# Interface mutations in a nanobody designed against a FeoA family protein

The starting design was a nanobody (VHH) modelled against a FeoA family protein from Wielerella bovis. Nothing described here was made or assayed; all structures and binding effects are computed predictions.

Target sequence: MNAIQLDALPKGMIATITEIITNPHFGEHDDSVSQRLVALGFGQGQTVEVVARGILGTGPYAVRLGNQSQFFLRHAEARKIMCIPSQAA

Starting nanobody: EVQLVESGGGLVRAGGSLRLSCAASLRTLDIDRLAFGWFRQDPGKEREFVAAIFWDDGLTSYPDSVKGRFTISKDNARNAVYLQMNNLKPEDTAVYYCAVDEGVFSVNGEADYWGQGTQVTVSS

This is the structural model for those sequences.
Amino acid sequence: MNAIQLDALPKGMIATITEIITNPHFGEHDDSVSQRLVALGFGQGQTVEVVARGILGTGPYAVRLGNQSQFFLRHAEARKIMCIPSQAA
Amino acid sequence: EVQLVESGGGLVRAGGSLRLSCAASLRTLDIDRLAFGWFRQDPGKEREFVAAIFWDDGLTSYPDSVKGRFTISKDNARNAVYLQMNNLKPEDTAVYYCAVDEGVFSVNGEADYWGQGTQVTVSS
Repeated sequence: MNAIQLDALPKGMIATITEIITNPHFGEHDDSVSQRLVALGFGQGQTVEVVARGILGTGPYAVRLGNQSQFFLRHAEARKIMCIPSQAA
Repeated sequence: EVQLVESGGGLVRAGGSLRLSCAASLRTLDIDRLAFGWFRQDPGKEREFVAAIFWDDGLTSYPDSVKGRFTISKDNARNAVYLQMNNLKPEDTAVYYCAVDEGVFSVNGEADYWGQGTQVTVSS
């Protein structure tokens, strides 16, 4: 399966994070956003699931990691997280 | 550095309403990069997420336990967020804390900055 950005991951589908990529939206702050995401647990090999989305589908995204940590992300942060979806259960 | 001061707590009867305020004093952080939220905690228990708002776009999130009853909002002019609490129930009794995270909002009660808390007591 090809890697996708987290904002494209269907609700309820579990995926494995492969990398954190740049997003021009953040400009000079992009590195600090990436470091923050890794520090919170969005590192390579961690599993992730989108458990809820905002009404317009642009965020916020409620996400749960494999260690049970839960976060709200905006669209721009979600686009930095590359992941490979698991097969449907 | 961020300093957060909550106010607006108190004693109210079940079915009543309160509005909490959280005033932020920011020294070095860009408020447009911050997410604000409210947590609540009974003594001896873990903090429970109540509401969050991203400052720049105003997106909000709530757990099912308060959805439809609580509303978080912001005041750009005062660098303040509010929690409007309607149809209050005895189980809403807790110390309510304002919290700030940068970039994302941690639901597990591990935010970067916290206020001192304000007591809300709902009597039956």

Residues are numbered sequentially along each chain, not by an antibody scheme. The binder's CDR3 lay along a target strand, with F105 and V107 making backbone hydrogen bonds to target F72 and Q70. Binder F49 (framework), F54 and S61 (CDR2) gathered around target F72, while V104 contacted target L40 and L73. Binder D101 and D112 formed salt bridges with R36 on a target helix, and D56 formed one with R74 in a target loop.

Each mutant was built from and compared with the reference, the best design up to that point. All mutations were in the binder.

## D56Y, F105P and N108F

The D56Y, F105P and N108F mutations were predicted to compromise affinity. No reliable binding mode emerged, and the reference was kept. D56 had paired with target R74, while F105 and N108 had hydrogen-bonded to the backbone of target F72 and Q70. Tyrosine lacks the charge, proline the backbone NH and phenylalanine the polar side chain, so any of these could have contributed.

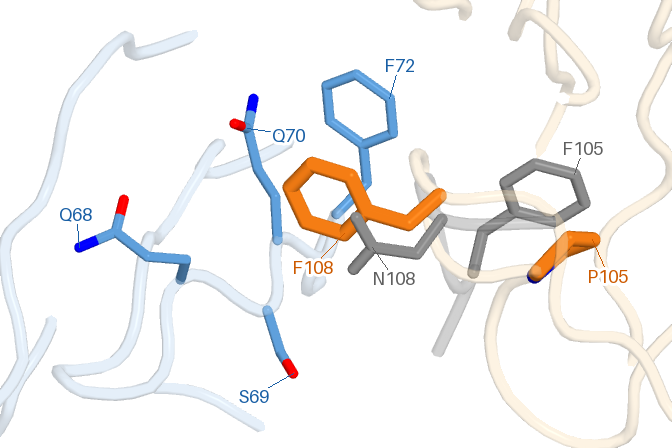
N108F and F105P, overlaid on the earlier pose near target Q68, S69, Q70 and F72, with old side chains gray, new ones orange and target residues blue. Only one of the repeated predictions is pictured each time, with dashes for its possible hydrogen bonds; some don't hold up in repeat predictions, and the text doesn't count them.

## G103R

Edited by G103R, the binder was predicted to bind more strongly, and this mutant became the reference. The CDR3 glycine had only grazed target R74 and E77, whereas arginine lay against target V33 and R36. Elsewhere, binder R33 gained a hydrogen bond to target H29, and binder D57 and L59 engaged target R74 through a salt bridge and packing, respectively. The long side chain's added contact and these adjustments may both have helped.

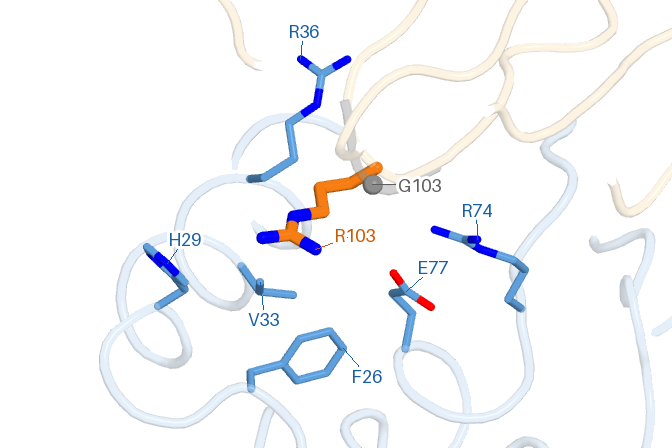
G103R with target F26, H29, V33, R36, R74 and E77.

## D56F, L59F and D101S

Taking on D56F, L59F and D101S resulted in a large predicted loss of binding. The mutant could not be placed with confidence and was dropped. It lacked the carboxylates that had paired with target R74 and R36, and carried a bulkier ring where CDR2 L59 had met target P60 and R74. Lost charge pairing was a plausible cause, though no mutation was isolated.

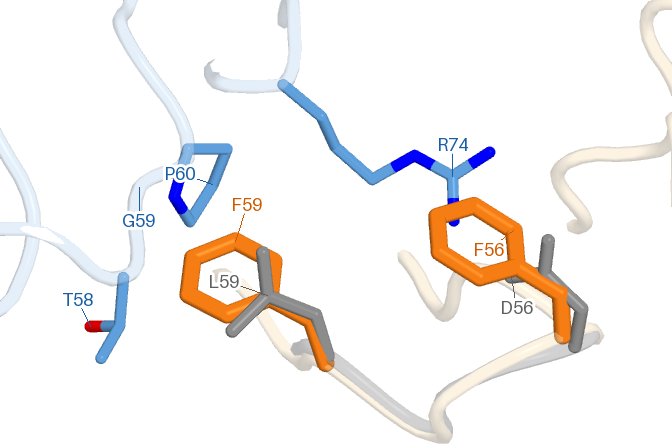
L59F and D56F, overlaid on the earlier pose near target G59, P60 and R74.

## F54H

Introducing F54H sharply lowered predicted affinity, and the mutation was not retained. In CDR2, F54 had rested against target F72 and R74; with histidine, the complex was too uncertain to assign contacts. A smaller, more polar ring probably suited this aromatic contact less well.

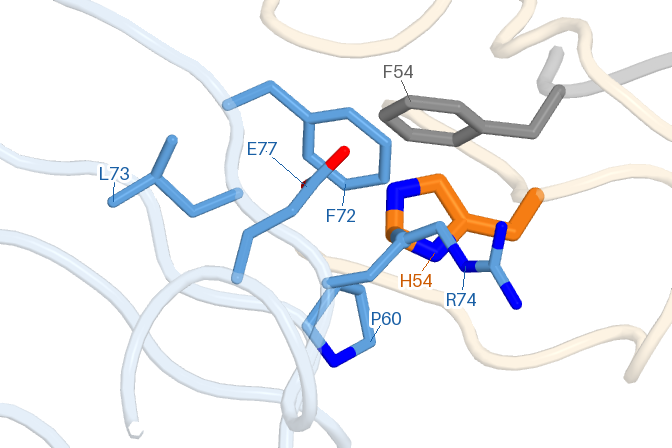
F54H with target P60, F72, L73 and R74.

## D112Q

The D112Q mutation largely spared predicted affinity, and the reference stood. The salt bridge from this CDR3 position to target R36 became a hydrogen bond, and binder R103 came near the like-charged target R74. A neutral polar partner apparently sufficed here, perhaps because binder D101 still supplied a negative charge.

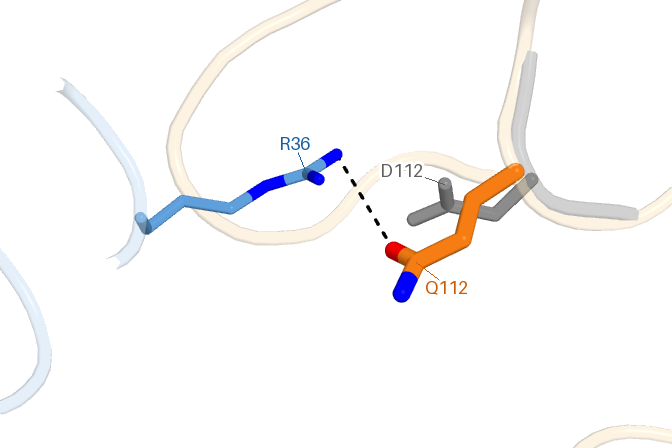
D112Q with target R36.

## F54G

With F54G, the binder was expected to bind far less strongly, so phenylalanine stayed. Glycine removed the whole side chain that had met target F72 and R74, and no dependable pose remained. Together with the histidine result, this suggested a need for a large nonpolar ring, although added backbone flexibility could also have mattered.

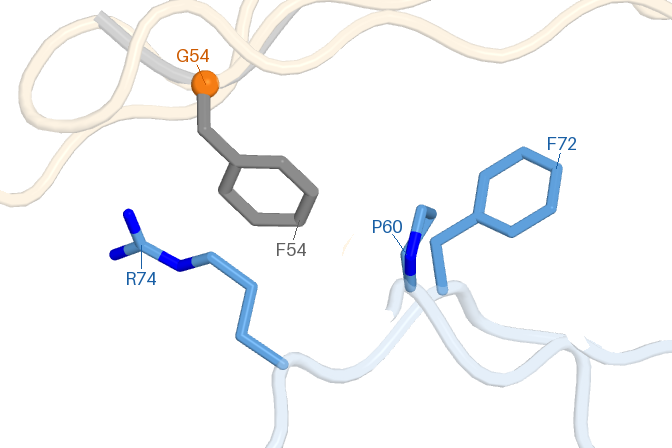
F54G, overlaid on the earlier pose near target P60, F72 and R74.

## F54M, E102D and F105L

The outcome of F54M, E102D and F105L was a severe predicted loss of binding, and none was carried forward. The mutant's position on the target was unresolved. Both phenylalanines had contacted target F72, and their replacements were hydrophobic but lacked flat rings. E102 had bonded to target R36 through its backbone, which aspartate could in principle preserve. Lost aromatic packing therefore seemed likelier, although the effects could not be separated.

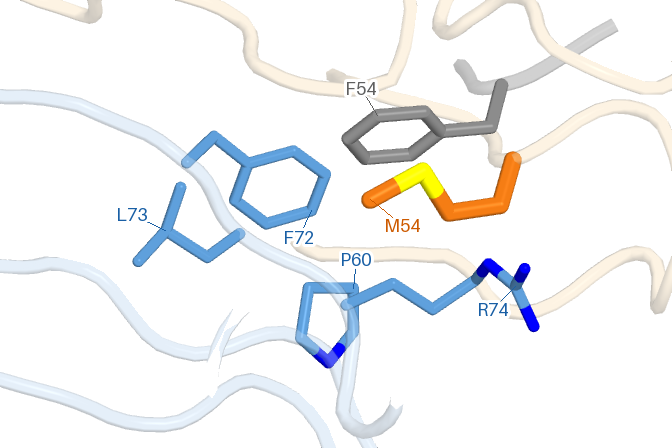
F54M with target P60, F72, L73 and R74.

## F105Y

Introducing F105Y greatly reduced computed affinity, leaving the reference unchanged. F105 had met target F72 through both packing and a backbone hydrogen bond, but the tyrosine mutant yielded no trustworthy arrangement. Since only a hydroxyl was added, the site may have lacked room or a polar partner for it; the contacts did not establish which, if either.

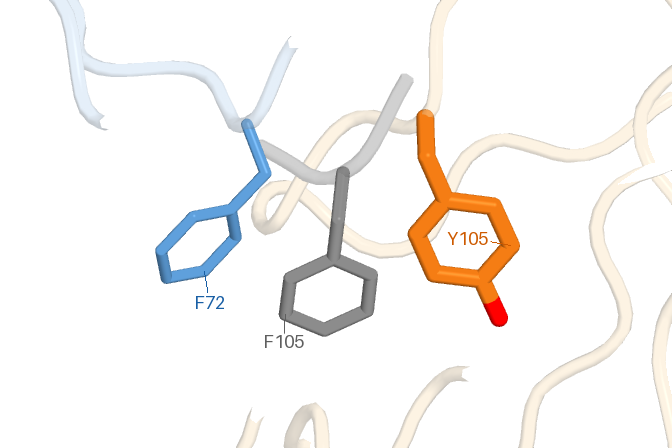
F105Y with target F72.

## S61L, E102Q and V104K

The S61L, E102Q and V104K mutations heavily compromised predicted affinity and were discarded, with no binding mode clearly defined. Binder V104 had sat among target L40, F71 and L73, where a lysine charge would probably be costly to bury. Leucine could also have crowded target F72, which the small S61 had touched, while E102Q removed a charge near target R36. Their individual shares were unknown.

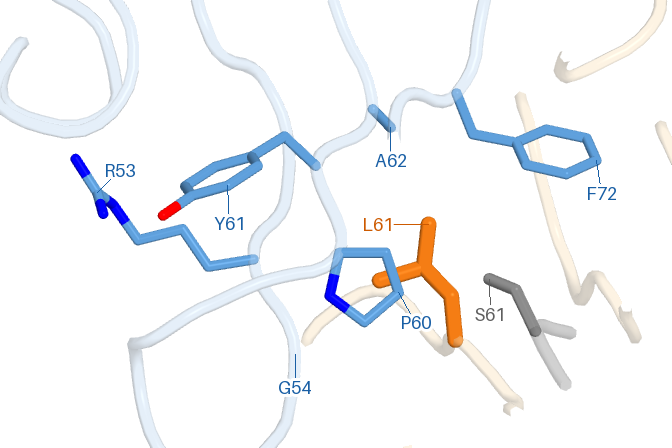
S61L with target P60, Y61, A62 and F72.

## R33K, D101R and V104L

Once edited by R33K, D101R and V104L, the binder was predicted to bind much more weakly. Its placement was uncertain, and the reference was retained. In CDR1, R33 had hydrogen-bonded to target H29. D101R put a positive charge where aspartate had paired with target R36, and V104L enlarged the residue facing target L40, F71 and L73. Repulsion, crowding or the altered CDR1 contact could each have played a part.

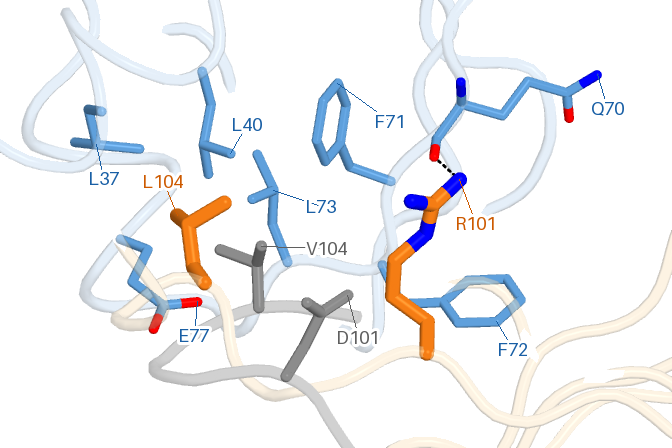
V104L and D101R with target L37, L40, F71, L73 and E77.

## D57M, D101W and S106Y

Adopting D57M, D101W and S106Y led to a steep fall in predicted binding, so the set was not kept. No credible complex was obtained. Binder D57 and D101 lost the charges that had paired with target R74 and R36, and a large ring replaced the serine beside target F71. Either the missing salt bridges or the added bulk might have been responsible.

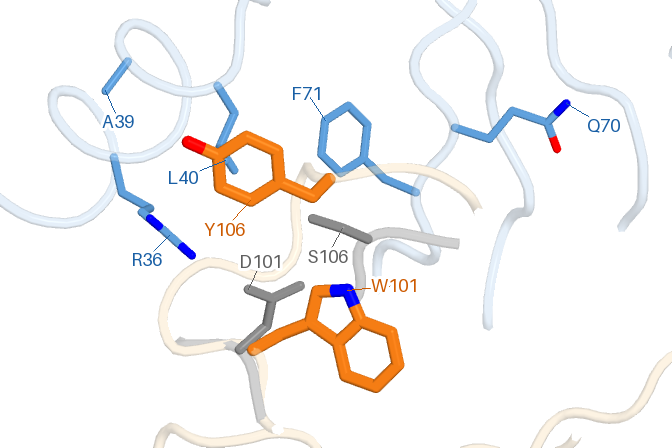
S106Y and D101W, overlaid on the earlier pose near target R36, L40, Q70 and F71.

## D101L

Introducing D101L lowered predicted affinity, and aspartate was retained. The salt bridge to target R36 gave way to a marginal leucine contact. Binder R33 also lost its packing against target H29, and binder R103 approached the positive target R74. This single mutation suggested that the carboxylate mattered at 101, consistent with the earlier combinations containing serine, arginine or tryptophan there.

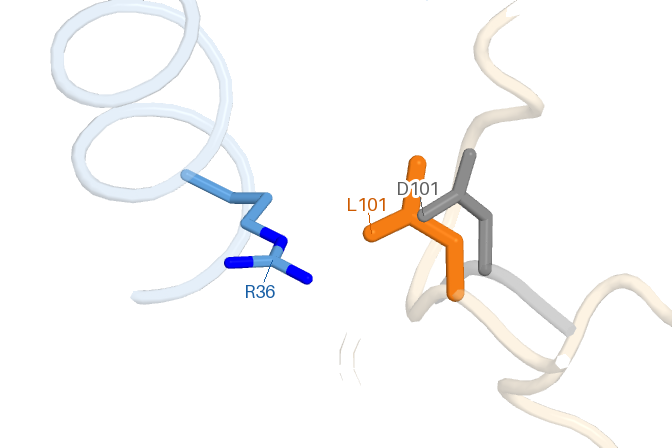
D101L with target R36.

## L34Y, R103G and S106R

The L34Y, R103G and S106R mutations boosted predicted affinity, and this mutant became the reference. Binder position 34, in CDR1, made no persistent target contact before or after. Restoring G103 gave up the contacts with target V33 and R36, and the accompanying interactions of binder R33, D57 and L59 also disappeared. Meanwhile, binder F54 gained packing with target L73, and D56 with target R74.

R106 kept serine's contact with target F71 and extended to L40, despite approaching the like-charged R36. Its long aliphatic stem may have covered this hydrophobic patch well, but the gain could not be assigned to one mutation.

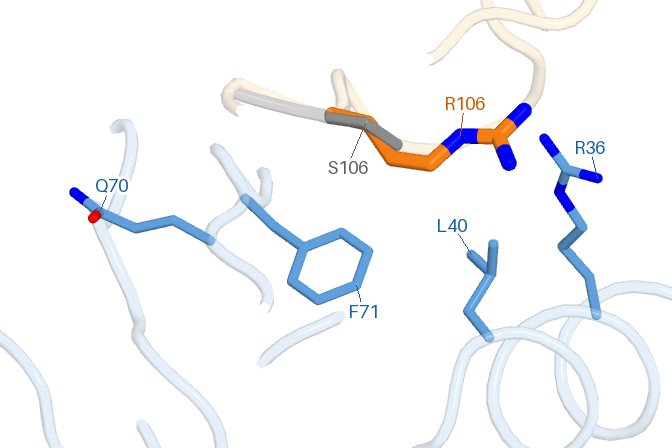
S106R with target R36, L40, Q70 and F71.

## V104I

Edited by V104I, the binder was expected to bind far less strongly, and valine was kept. Isoleucine preserved the contacts with target L40, F71 and L73 and added L37 and E77, while binder G103 gained a backbone hydrogen bond to target R74. These contacts did not explain the decline. Strain from an extra carbon in a snug site was one possibility, compatible with the combinations containing leucine or lysine.

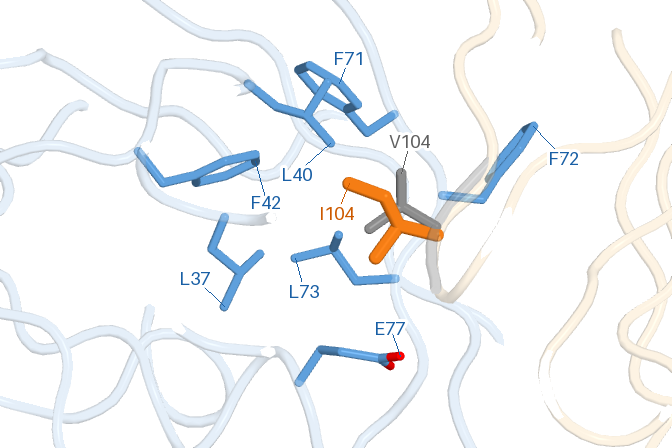
V104I with target L37, L40, F71, L73 and E77.

## R106Q

The result of R106Q was a predicted loss of binding, so arginine remained. Glutamine still contacted target L40 and F71 and removed the like-charge approach to R36, but binder V104 exchanged its contact with target F71 for one with E77. Arginine's longer side chain may have supported better local packing, outweighing any repulsion.

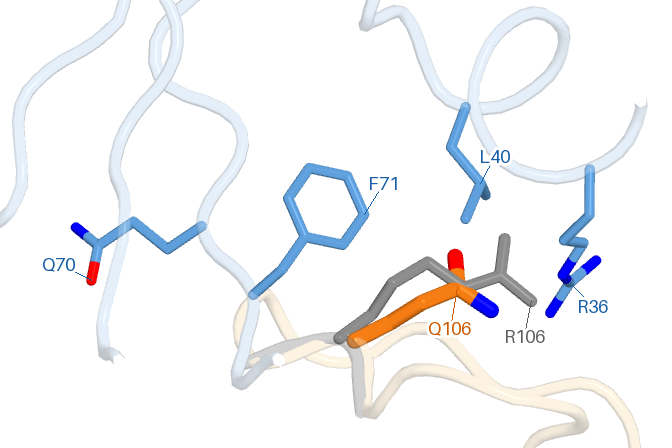
R106Q with target R36, L40, Q70 and F71.

## D32N, D56S and R106S

Introducing D32N, D56S and R106S drastically lowered predicted affinity, and the reference stood. The mutant had no well-supported pose. Binder D32 had only brushed target R74, whereas D56 had both lain against it and formed a salt bridge. Neutralizing both plausibly weakened attraction to R74, while serine at 106 was probably too short to reach target L40. Neither effect was isolated.

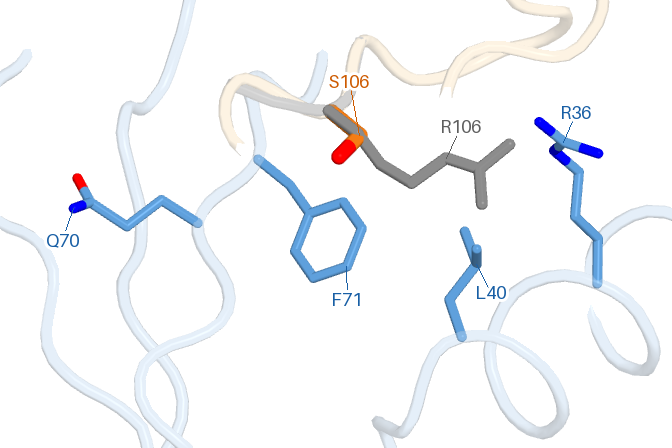
R106S with target R36, L40, Q70 and F71.

## Final design and target preferences

The best design carried L34Y and S106R relative to the start. It was predicted to bind far better than the starting nanobody, with moderate confidence in the modelled interface.

Final nanobody: EVQLVESGGGLVRAGGSLRLSCAASLRTLDIDRYAFGWFRQDPGKEREFVAAIFWDDGLTSYPDSVKGRFTISKDNARNAVYLQMNNLKPEDTAVYYCAVDEGVFRVNGEADYWGQGTQVTVSS

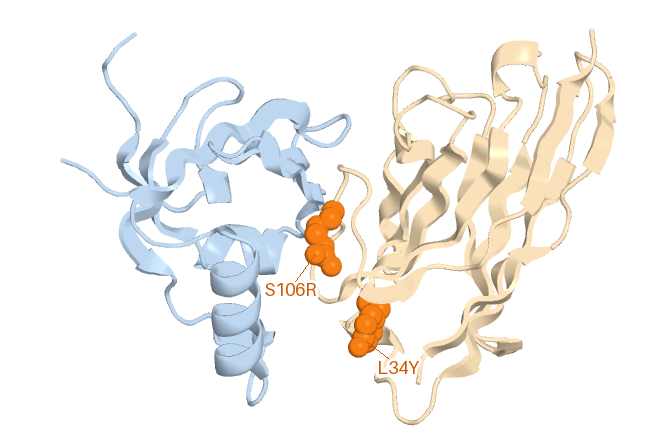
The whole final complex, with the target pale blue, the binder pale orange and side chains that differ from the start as orange spheres.

The predictions favored a CDR3 paired with the target strand at Q70 and F72 through binder F105, V107 and N108, with close nonpolar packing around it. Phenylalanine was preferred at binder positions 54 and 105, beside target F72, and valine at 104, against target L40, F71 and L73. Even the conservative F105Y and V104I were strongly disfavored. At 106, arginine covering target L40 and F71 was preferred to glutamine; the contribution of Y34 remained unresolved.

The target's arginines favored acidic partners, most clearly binder D101 for R36. Binder D56 probably served R74 similarly, though it was changed only in combinations, while position 112 tolerated neutral glutamine. The changes to avoid, on these predictions, were replacing either phenylalanine, enlarging V104 and removing the charge at 101.